Researcher: The target is a Nif11 domain-containing protein from Cyanobacteriota: MSQSTLTISGLEDFMQLVLEDQVLQDKLQACPDEESLVSCVVQLGQEKGYRFTDEEVREKLAQIREEHEFTYPLSDVPPQILYFY

The starting binder is a nanobody, numbered sequentially along its chain: QVQLVESGGGLVQAGGSLRLSCAASGSTFSILAMGWYRQAPGKERELVAAIDIDTGSTYYADSVKGRFTISRDNAKNTVYLQMNSLKPEDTAVYYCAAKLLFRRENYWGQGTQVTVSS

Folding the sequences together gives this model.
């Protein structure tokens, strides 16, 4: 589902933007641990005009790790498909 | 960054076995899944087996089901491919791959040669 409520969260839209932007991917990959990653996502999201909280990011990451189904091979499939069910 | 290092390749006779290892280092917290691809000369690279790092769920190509087993260590940063009942058709360079959080493309190891002689 590409449309969320109008910019109330914005996290899923931001995650799509990240998958299209190598610079954002590199910045997030430089984070040394998951706690730092959460802060980086919130900060980079704000810089791009999105509004979401640390808690929303933590909940989404937990959802990705807990609920993803192995319906696609490792290559070629954007990660958002693995966690949007 | 994440680095992947394969080991365990070699020469083996048909019907034999090999065990491949892939050790991940660096920012391994972001790894969602790891797996093995192979590429034989003149052929396209193909996914052989994969494992979800958090849940342990596995995937196998039809050509290797029942013969190959993918597993992970307790620390979830090393995966293994146990290859049994090897056939000459399994001859290829085997590449470890990792799917990372917030990355579109996989990270790849250097590859390890597996040669199965008749």
């Amino acid at each position: 589902m590409s449309q969320s409520t109008l910019t109330i969260s914005g996290l899923e839209d931001f995650m799509q933007l990240v998958l299209e932007d190598q610079v954002l991917q590199d910045k997030l990959q430089a984070c040394p641990d998951e706690e730092s990653l959460v802060s980086c996502v919130v900060q980079l999201g704000q810089e791009k005009g999105y509004r979401f909280t640390d808690e929303e990011v933590r909940e989404k990451l937990a959802q990705i790790r807990e609920e993803h189904e192995f319906t696609y091979p490792l290559s070629d499939v954007p990660p958002q498909i693995l966690y949007f069910y | 960054q994440v680095q992947l290092v394969e080991s365990g390749g070699g020469l083996v006779q048909a019907g034999g076995s090999l065990r491949l290892s892939c050790a991940a280092s660096g920012s391994t917290f972001s790894i969602l899944a790891m797996g093995w691809y192979r590429q034989a000369p003149g052929k396209e690279r193909e996914l052989v087996a994969a494992i979800d790092i958090d849940t342990g769920s596995t995937y196998y190509a039809d050509s290797v089901k029942g013969r190959f087993t993918i597993s992970r260590d307790n620390a979830k940063n090393t995966v293994y491919l146990q290859m049994n009942s090897l056939k000459p058709e399994d001859t290829a360079v085997y590449y470890c791959a990792a799917k990372l959080l917030f990355r579109r493309e996989n990270y790849w190891g250097q590859g390890t040669q597996v040669t199965v002689s008749s």

Where does it sit?

Modeller: Its CDR3 places F102 among the target's hydrophobic M15, V18, L28, L37, V41 and L61. CDR1's F29 rests on target P32, D33, E34 and L37, while CDR2 meets target R65, H68 and F70. None of these binders has been made or assayed, so structures and outcomes alike are predictions.

Researcher: What does A97V/R103K do in CDR3?

Modeller: The modelled interface holds level, so the starting design remains the current lead. The pose shifts and V97 reaches target L74. K103, still positive, keeps the salt bridge to target D26 but leaves Q25.

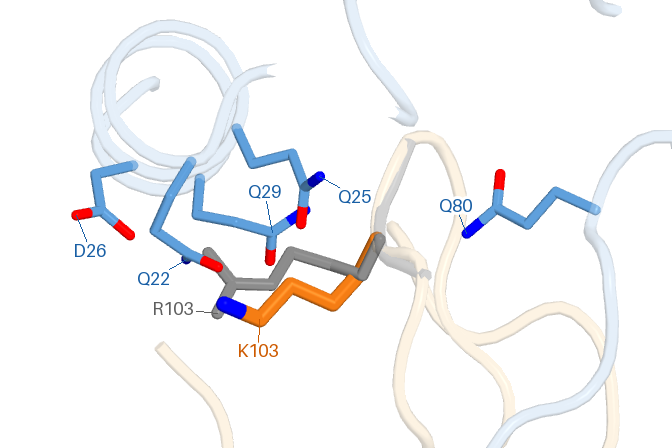
R103K near target Q25, D26 and Q29, with the old side chain gray, the new one orange and the target blue. The close-ups each come from a single predicted structure, whose polar contacts are dashed; the text counts only contacts that most of the models share.

Researcher: And T58V/R103T/R104N?

Modeller: The modelled interface deteriorates. Removing both arginines costs salt bridges to target D26 and E20, and T103's hydrogen bond to Q25 apparently cannot compensate. In CDR2, V58 loses a faint contact with target F70.

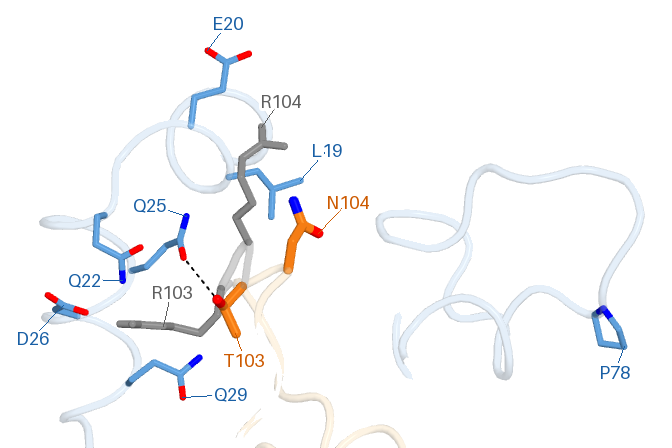
R103T and R104N near target E20, Q25 and D26.

Researcher: How about D54E/F102D/N106S?

Modeller: The modelled interface deteriorates sharply, with no reliable placement. Putting a carboxylate in the hydrophobic pocket at 102 is the likeliest cause, though the mutant also alters binder D54, which pairs with target R65.

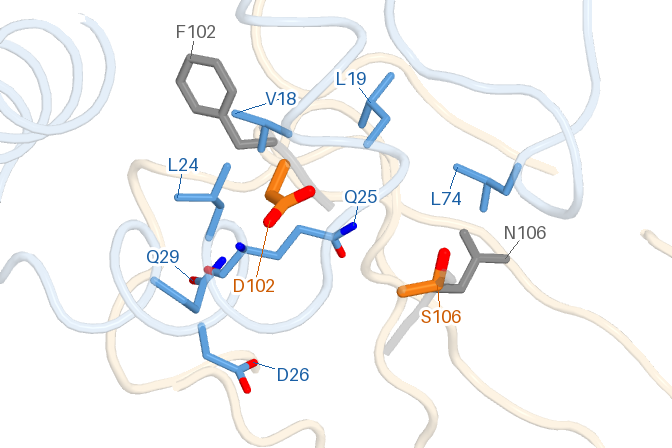
F102D and N106S overlaid on the lead's pose, near target V18, L19 and L74.

Researcher: What about I51F/F102Y/R104K?

Modeller: The modelled interface deteriorates severely, and the binding mode is uncertain. Tyrosine's hydroxyl may suit the pocket poorly, but the mutant also replaces R104, the partner of target E20, and I51, which has no stable target contact.

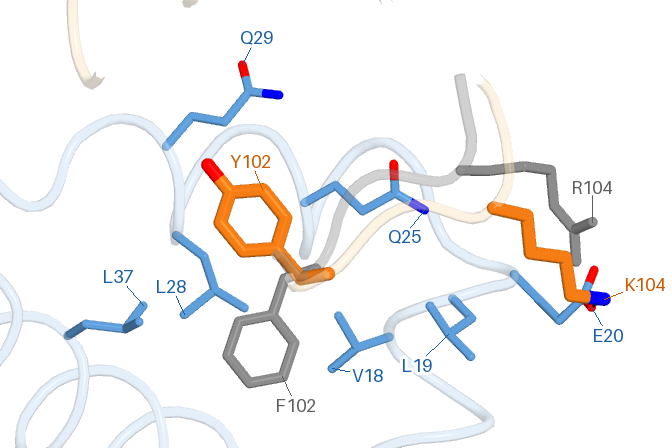
F102Y and R104K near target V18, E20 and L37.

Researcher: L100D alone?

Modeller: It makes the modelled interface deteriorate greatly, leaving no trustworthy pose. Binder L100 only grazes target Q29, so contacts don't explain this. Perhaps CDR3 needs a nonpolar residue here to hold its shape.

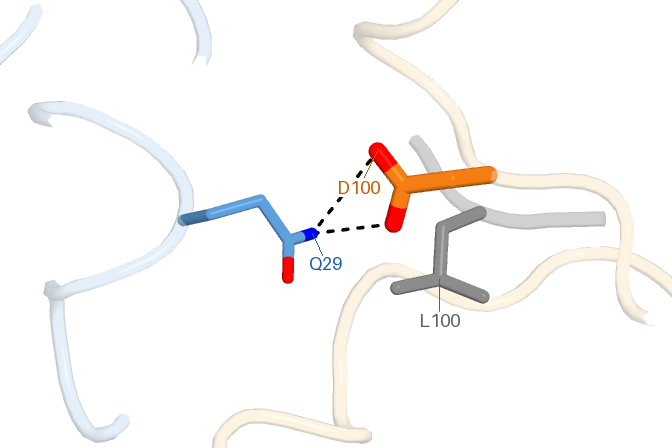
L100D beside target Q29.

Researcher: And F102W?

Modeller: The modelled interface deteriorates drastically, and the nanobody finds no convincing position. Tryptophan is hydrophobic but bulkier than phenylalanine, suggesting that the pocket has a size limit.

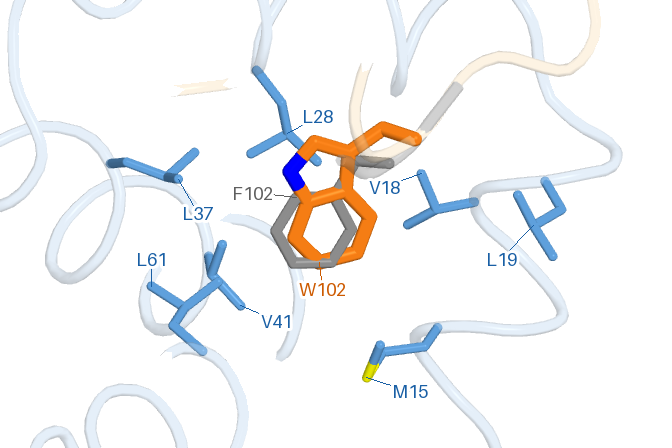
F102W among target M15, L37, V41 and L61.

Researcher: What does A50V do in CDR2?

Modeller: The modelled interface is essentially unchanged, and the lead stays. In a shifted pose, V50 trades alanine's light touch on target L74 for packing against Y72. Binder R103 gains a hydrogen bond to the target's Q25 backbone, without net benefit.

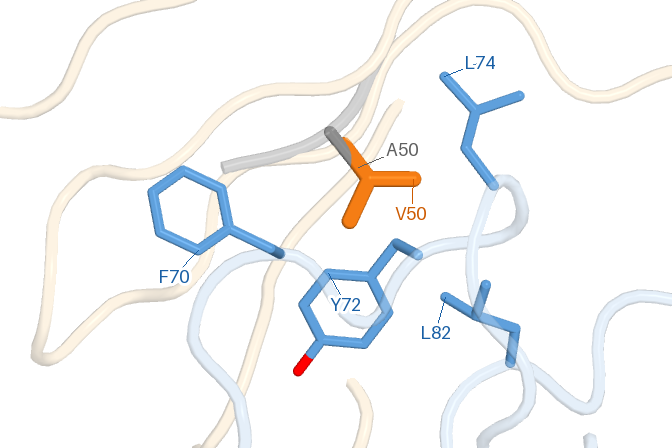
A50V near target Y72 and L74.

Researcher: What follows from S27V/L32F/D52N?

Modeller: The modelled interface deteriorates. In CDR1, V27 meets target A30 and F32 moves from I64 to H68, while N52 loses aspartate's hydrogen bond to H68. The pose shifts and binder L101 and F102 lose some hydrophobic packing, which may outweigh the gains.

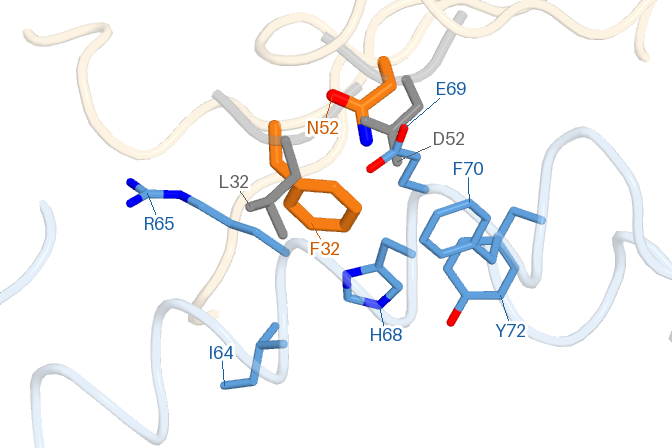
L32F and D52N near target I64 and H68.

Researcher: And S27D/L100N?

Modeller: The modelled interface deteriorates heavily, with no dependable pose. Both original residues only brush the target near Q29, so contacts reveal little. The result fits a nonpolar preference at 100, but D27 could contribute.

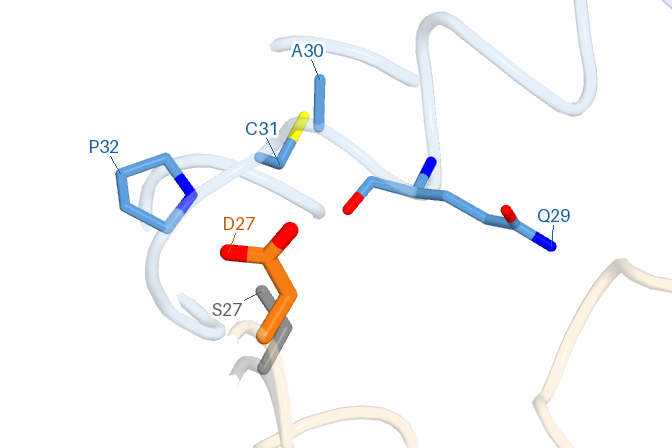
S27D near target Q29 and C31.

Researcher: How does F29M/S30T/D54G fare?

Modeller: Here the modelled interface deteriorates. M29 keeps target D33 and L37 but loses P32, E34 and a backbone hydrogen bond to R65, suggesting that a flat ring fits better. T30 gains packing on target Q29, but G54 gives up the R65 salt bridge, and binder F102 slips from V41 and L61.

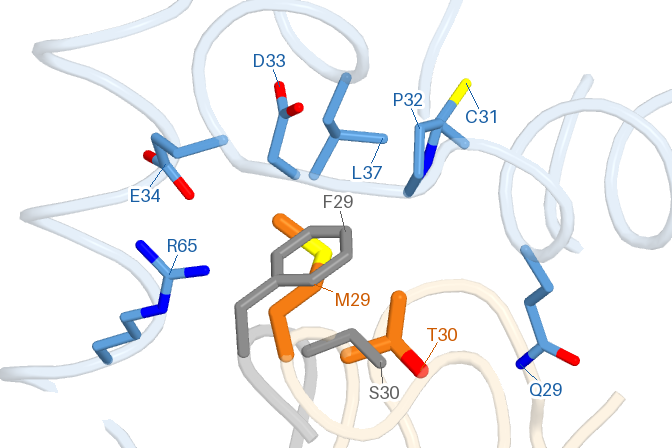
F29M and S30T near target Q29, P32, E34 and L37.

Researcher: What about D52R/F102L?

Modeller: The modelled interface improves, making this the current lead. Aspartate contacts only target H68, whereas the longer R52 hydrogen-bonds to the H68 and T71 backbones and lies against E69 and P73. The smaller L102 retains target M15, L37 and L61. The pose shifts, and binder Y37 bonds to the target's L74 backbone. The wider grip plausibly helps, though neither substitution is isolated.

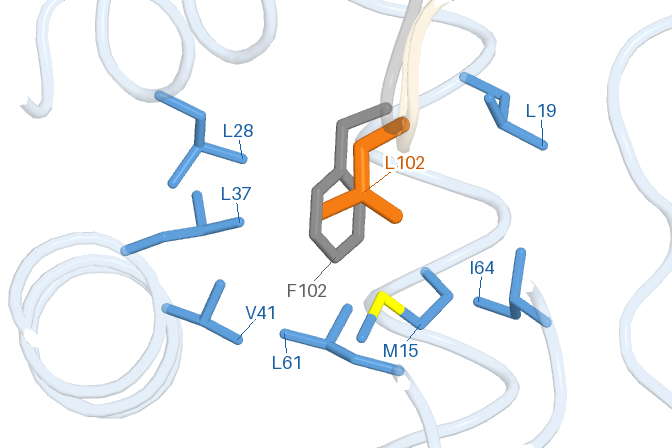
F102L among target M15, L37 and L61.

Researcher: On that lead, R52N/A97P/L102D?

Modeller: The modelled interface deteriorates steeply, and no pose is credible. Asparagine lacks arginine's reach, proline may distort the base of CDR3, and aspartate puts charge where leucine fills the hydrophobic pocket. Any could be responsible.

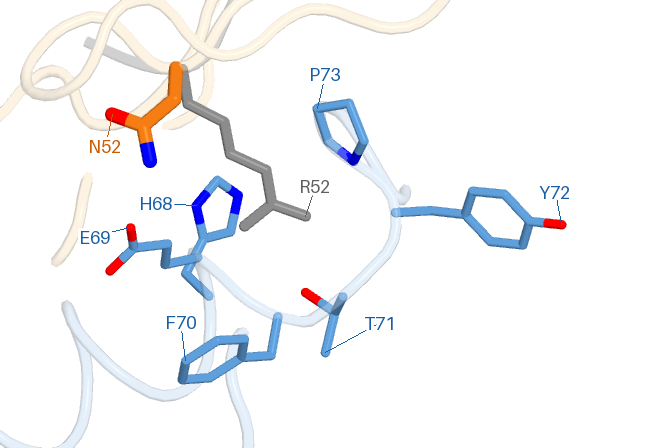
R52N overlaid on the lead's pose, near target H68, T71 and P73.

Researcher: And M34F/D54W/A98Y?

Modeller: With these, the modelled interface deteriorates. W54 replaces the salt bridge to target R65 with packing, and F34 and Y98 lose slight contacts with L74. The pose moves and binder L47 and A50 also leave L74, perhaps displaced by the added bulk.

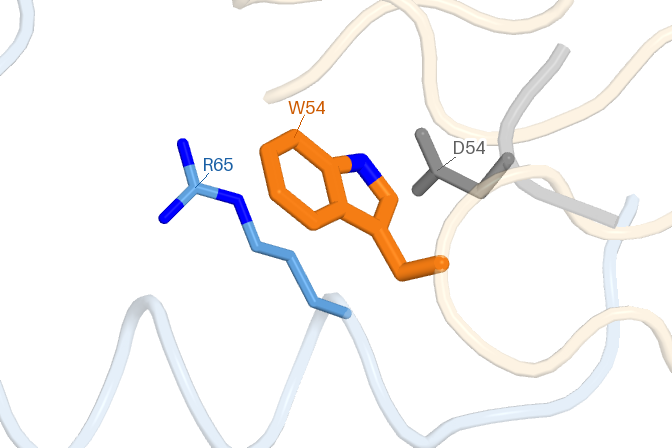
D54W beside target R65.

Researcher: What does A33S do in CDR1?

Modeller: The modelled interface improves, and this becomes the current lead. Alanine simply rests on target P73. Serine keeps that contact and adds hydrogen bonds to H68 and the P73 backbone, so a small hydroxyl seems to satisfy nearby polar groups without crowding them.

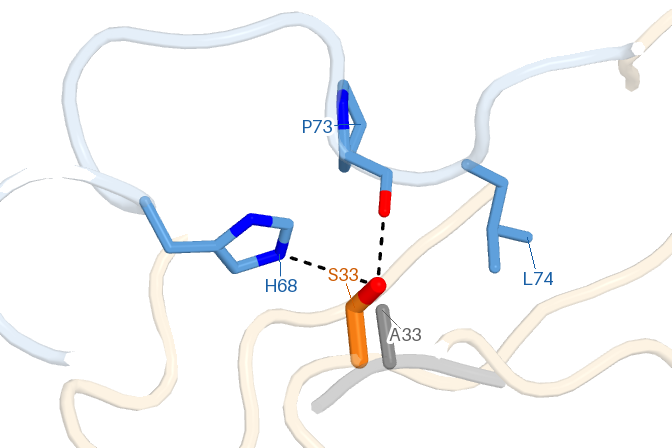
A33S near target H68, P73 and L74.

Researcher: How about R52L/R103D?

Modeller: The modelled interface deteriorates badly. L52 still touches target E69 and P73, but its side chain cannot hydrogen-bond to H68 or T71. Binder T55 and S57 lose their bonds to E69. D103 puts negative charge beside target D26, probably turning attraction into repulsion.

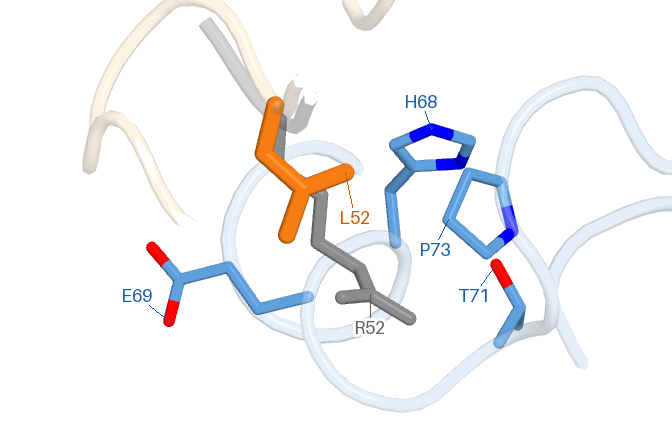
R52L near target H68, E69, T71 and P73.

Researcher: And I53E/D54G/L100V?

Modeller: The modelled interface improves, so all three carry into the current lead. Contacts explain little: E53 makes no lasting contact, V100 skims target Q29 as leucine does, and salt bridges from binder 54 to R65 and 103 to D26 disappear. Binder T55 gains a backbone hydrogen bond to target E69, possibly because glycine lets CDR2 adjust.

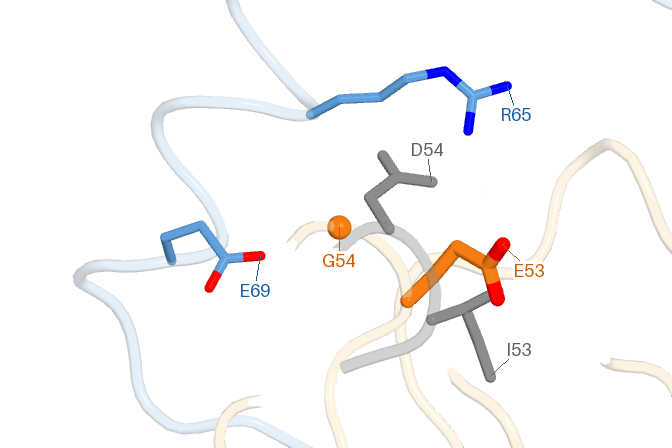
I53E and D54G near target R65 and E69.

Researcher: What does F29Y/G35K give?

Modeller: The modelled interface stays about even, and the lead stands. Y29 preserves the ring's contacts and adds a hydrogen bond to the target's C31 backbone, while K35, like glycine, hardly reaches L74. Elsewhere, binder R52 gains bonds to the target backbone and S33 loses one, perhaps offsetting the gains.

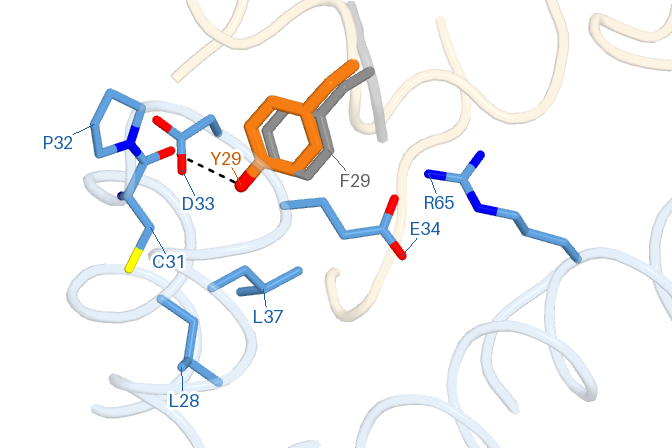
F29Y near target C31, P32, E34 and L37.

Researcher: And R52H/Y59W/V100T?

Modeller: The modelled interface deteriorates substantially. H52 keeps the bond to the target's T71 backbone but loses that to H68. W59 adds target Y72 to its P73 contact, while the more polar T100 drifts from Q29. Binder S33 and S57 also lose hydrogen bonds, to P73 and E69, so blame is hard to assign.

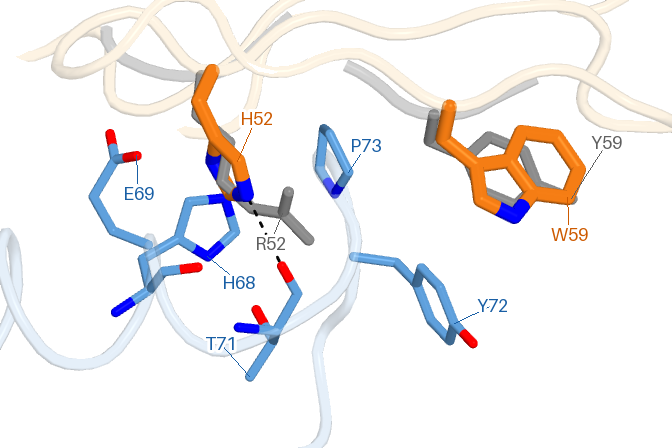
R52H and Y59W near target H68, T71, Y72 and P73.

Researcher: Which design is best overall?

Modeller: The one carrying A33S/D52R/I53E/D54G/F102L/L100V, whose modelled interface is confident and greatly improved over the start: QVQLVESGGGLVQAGGSLRLSCAASGSTFSILSMGWYRQAPGKERELVAAIREGTGSTYYADSVKGRFTISRDNAKNTVYLQMNSLKPEDTAVYYCAAKVLLRRENYWGQGTQVTVSS

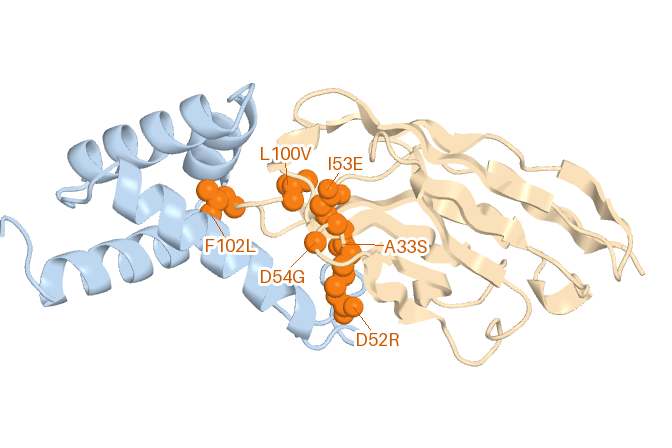
The final complex, target pale blue and binder pale orange, with side chains that differ from the start as orange spheres.

Researcher: What does this target want from a binder?

Modeller: The predictions favor a medium-sized hydrophobic residue at binder 102, leucine or phenylalanine, against target M15, L37 and L61, and an aromatic ring at 29 over target P32 to L37. Along target H68 to L74 they favor hydrogen bonding: a long arginine at binder 52 and a small serine at 33, with T55 and S57 engaging E69 and Y37 and A50 packing on L74. Binder 100 fares best as leucine or valine despite its slight contact, and 103 as a positive residue, although the best design lacks the D26 salt bridge.

They disfavor tryptophan at 102 and aspartate at 100, each damaging alone. With less certainty, since these come in combinations, they also disfavor aspartate or tyrosine at 102, aspartate at 103, other polar residues at 100, and shorter replacements for R52.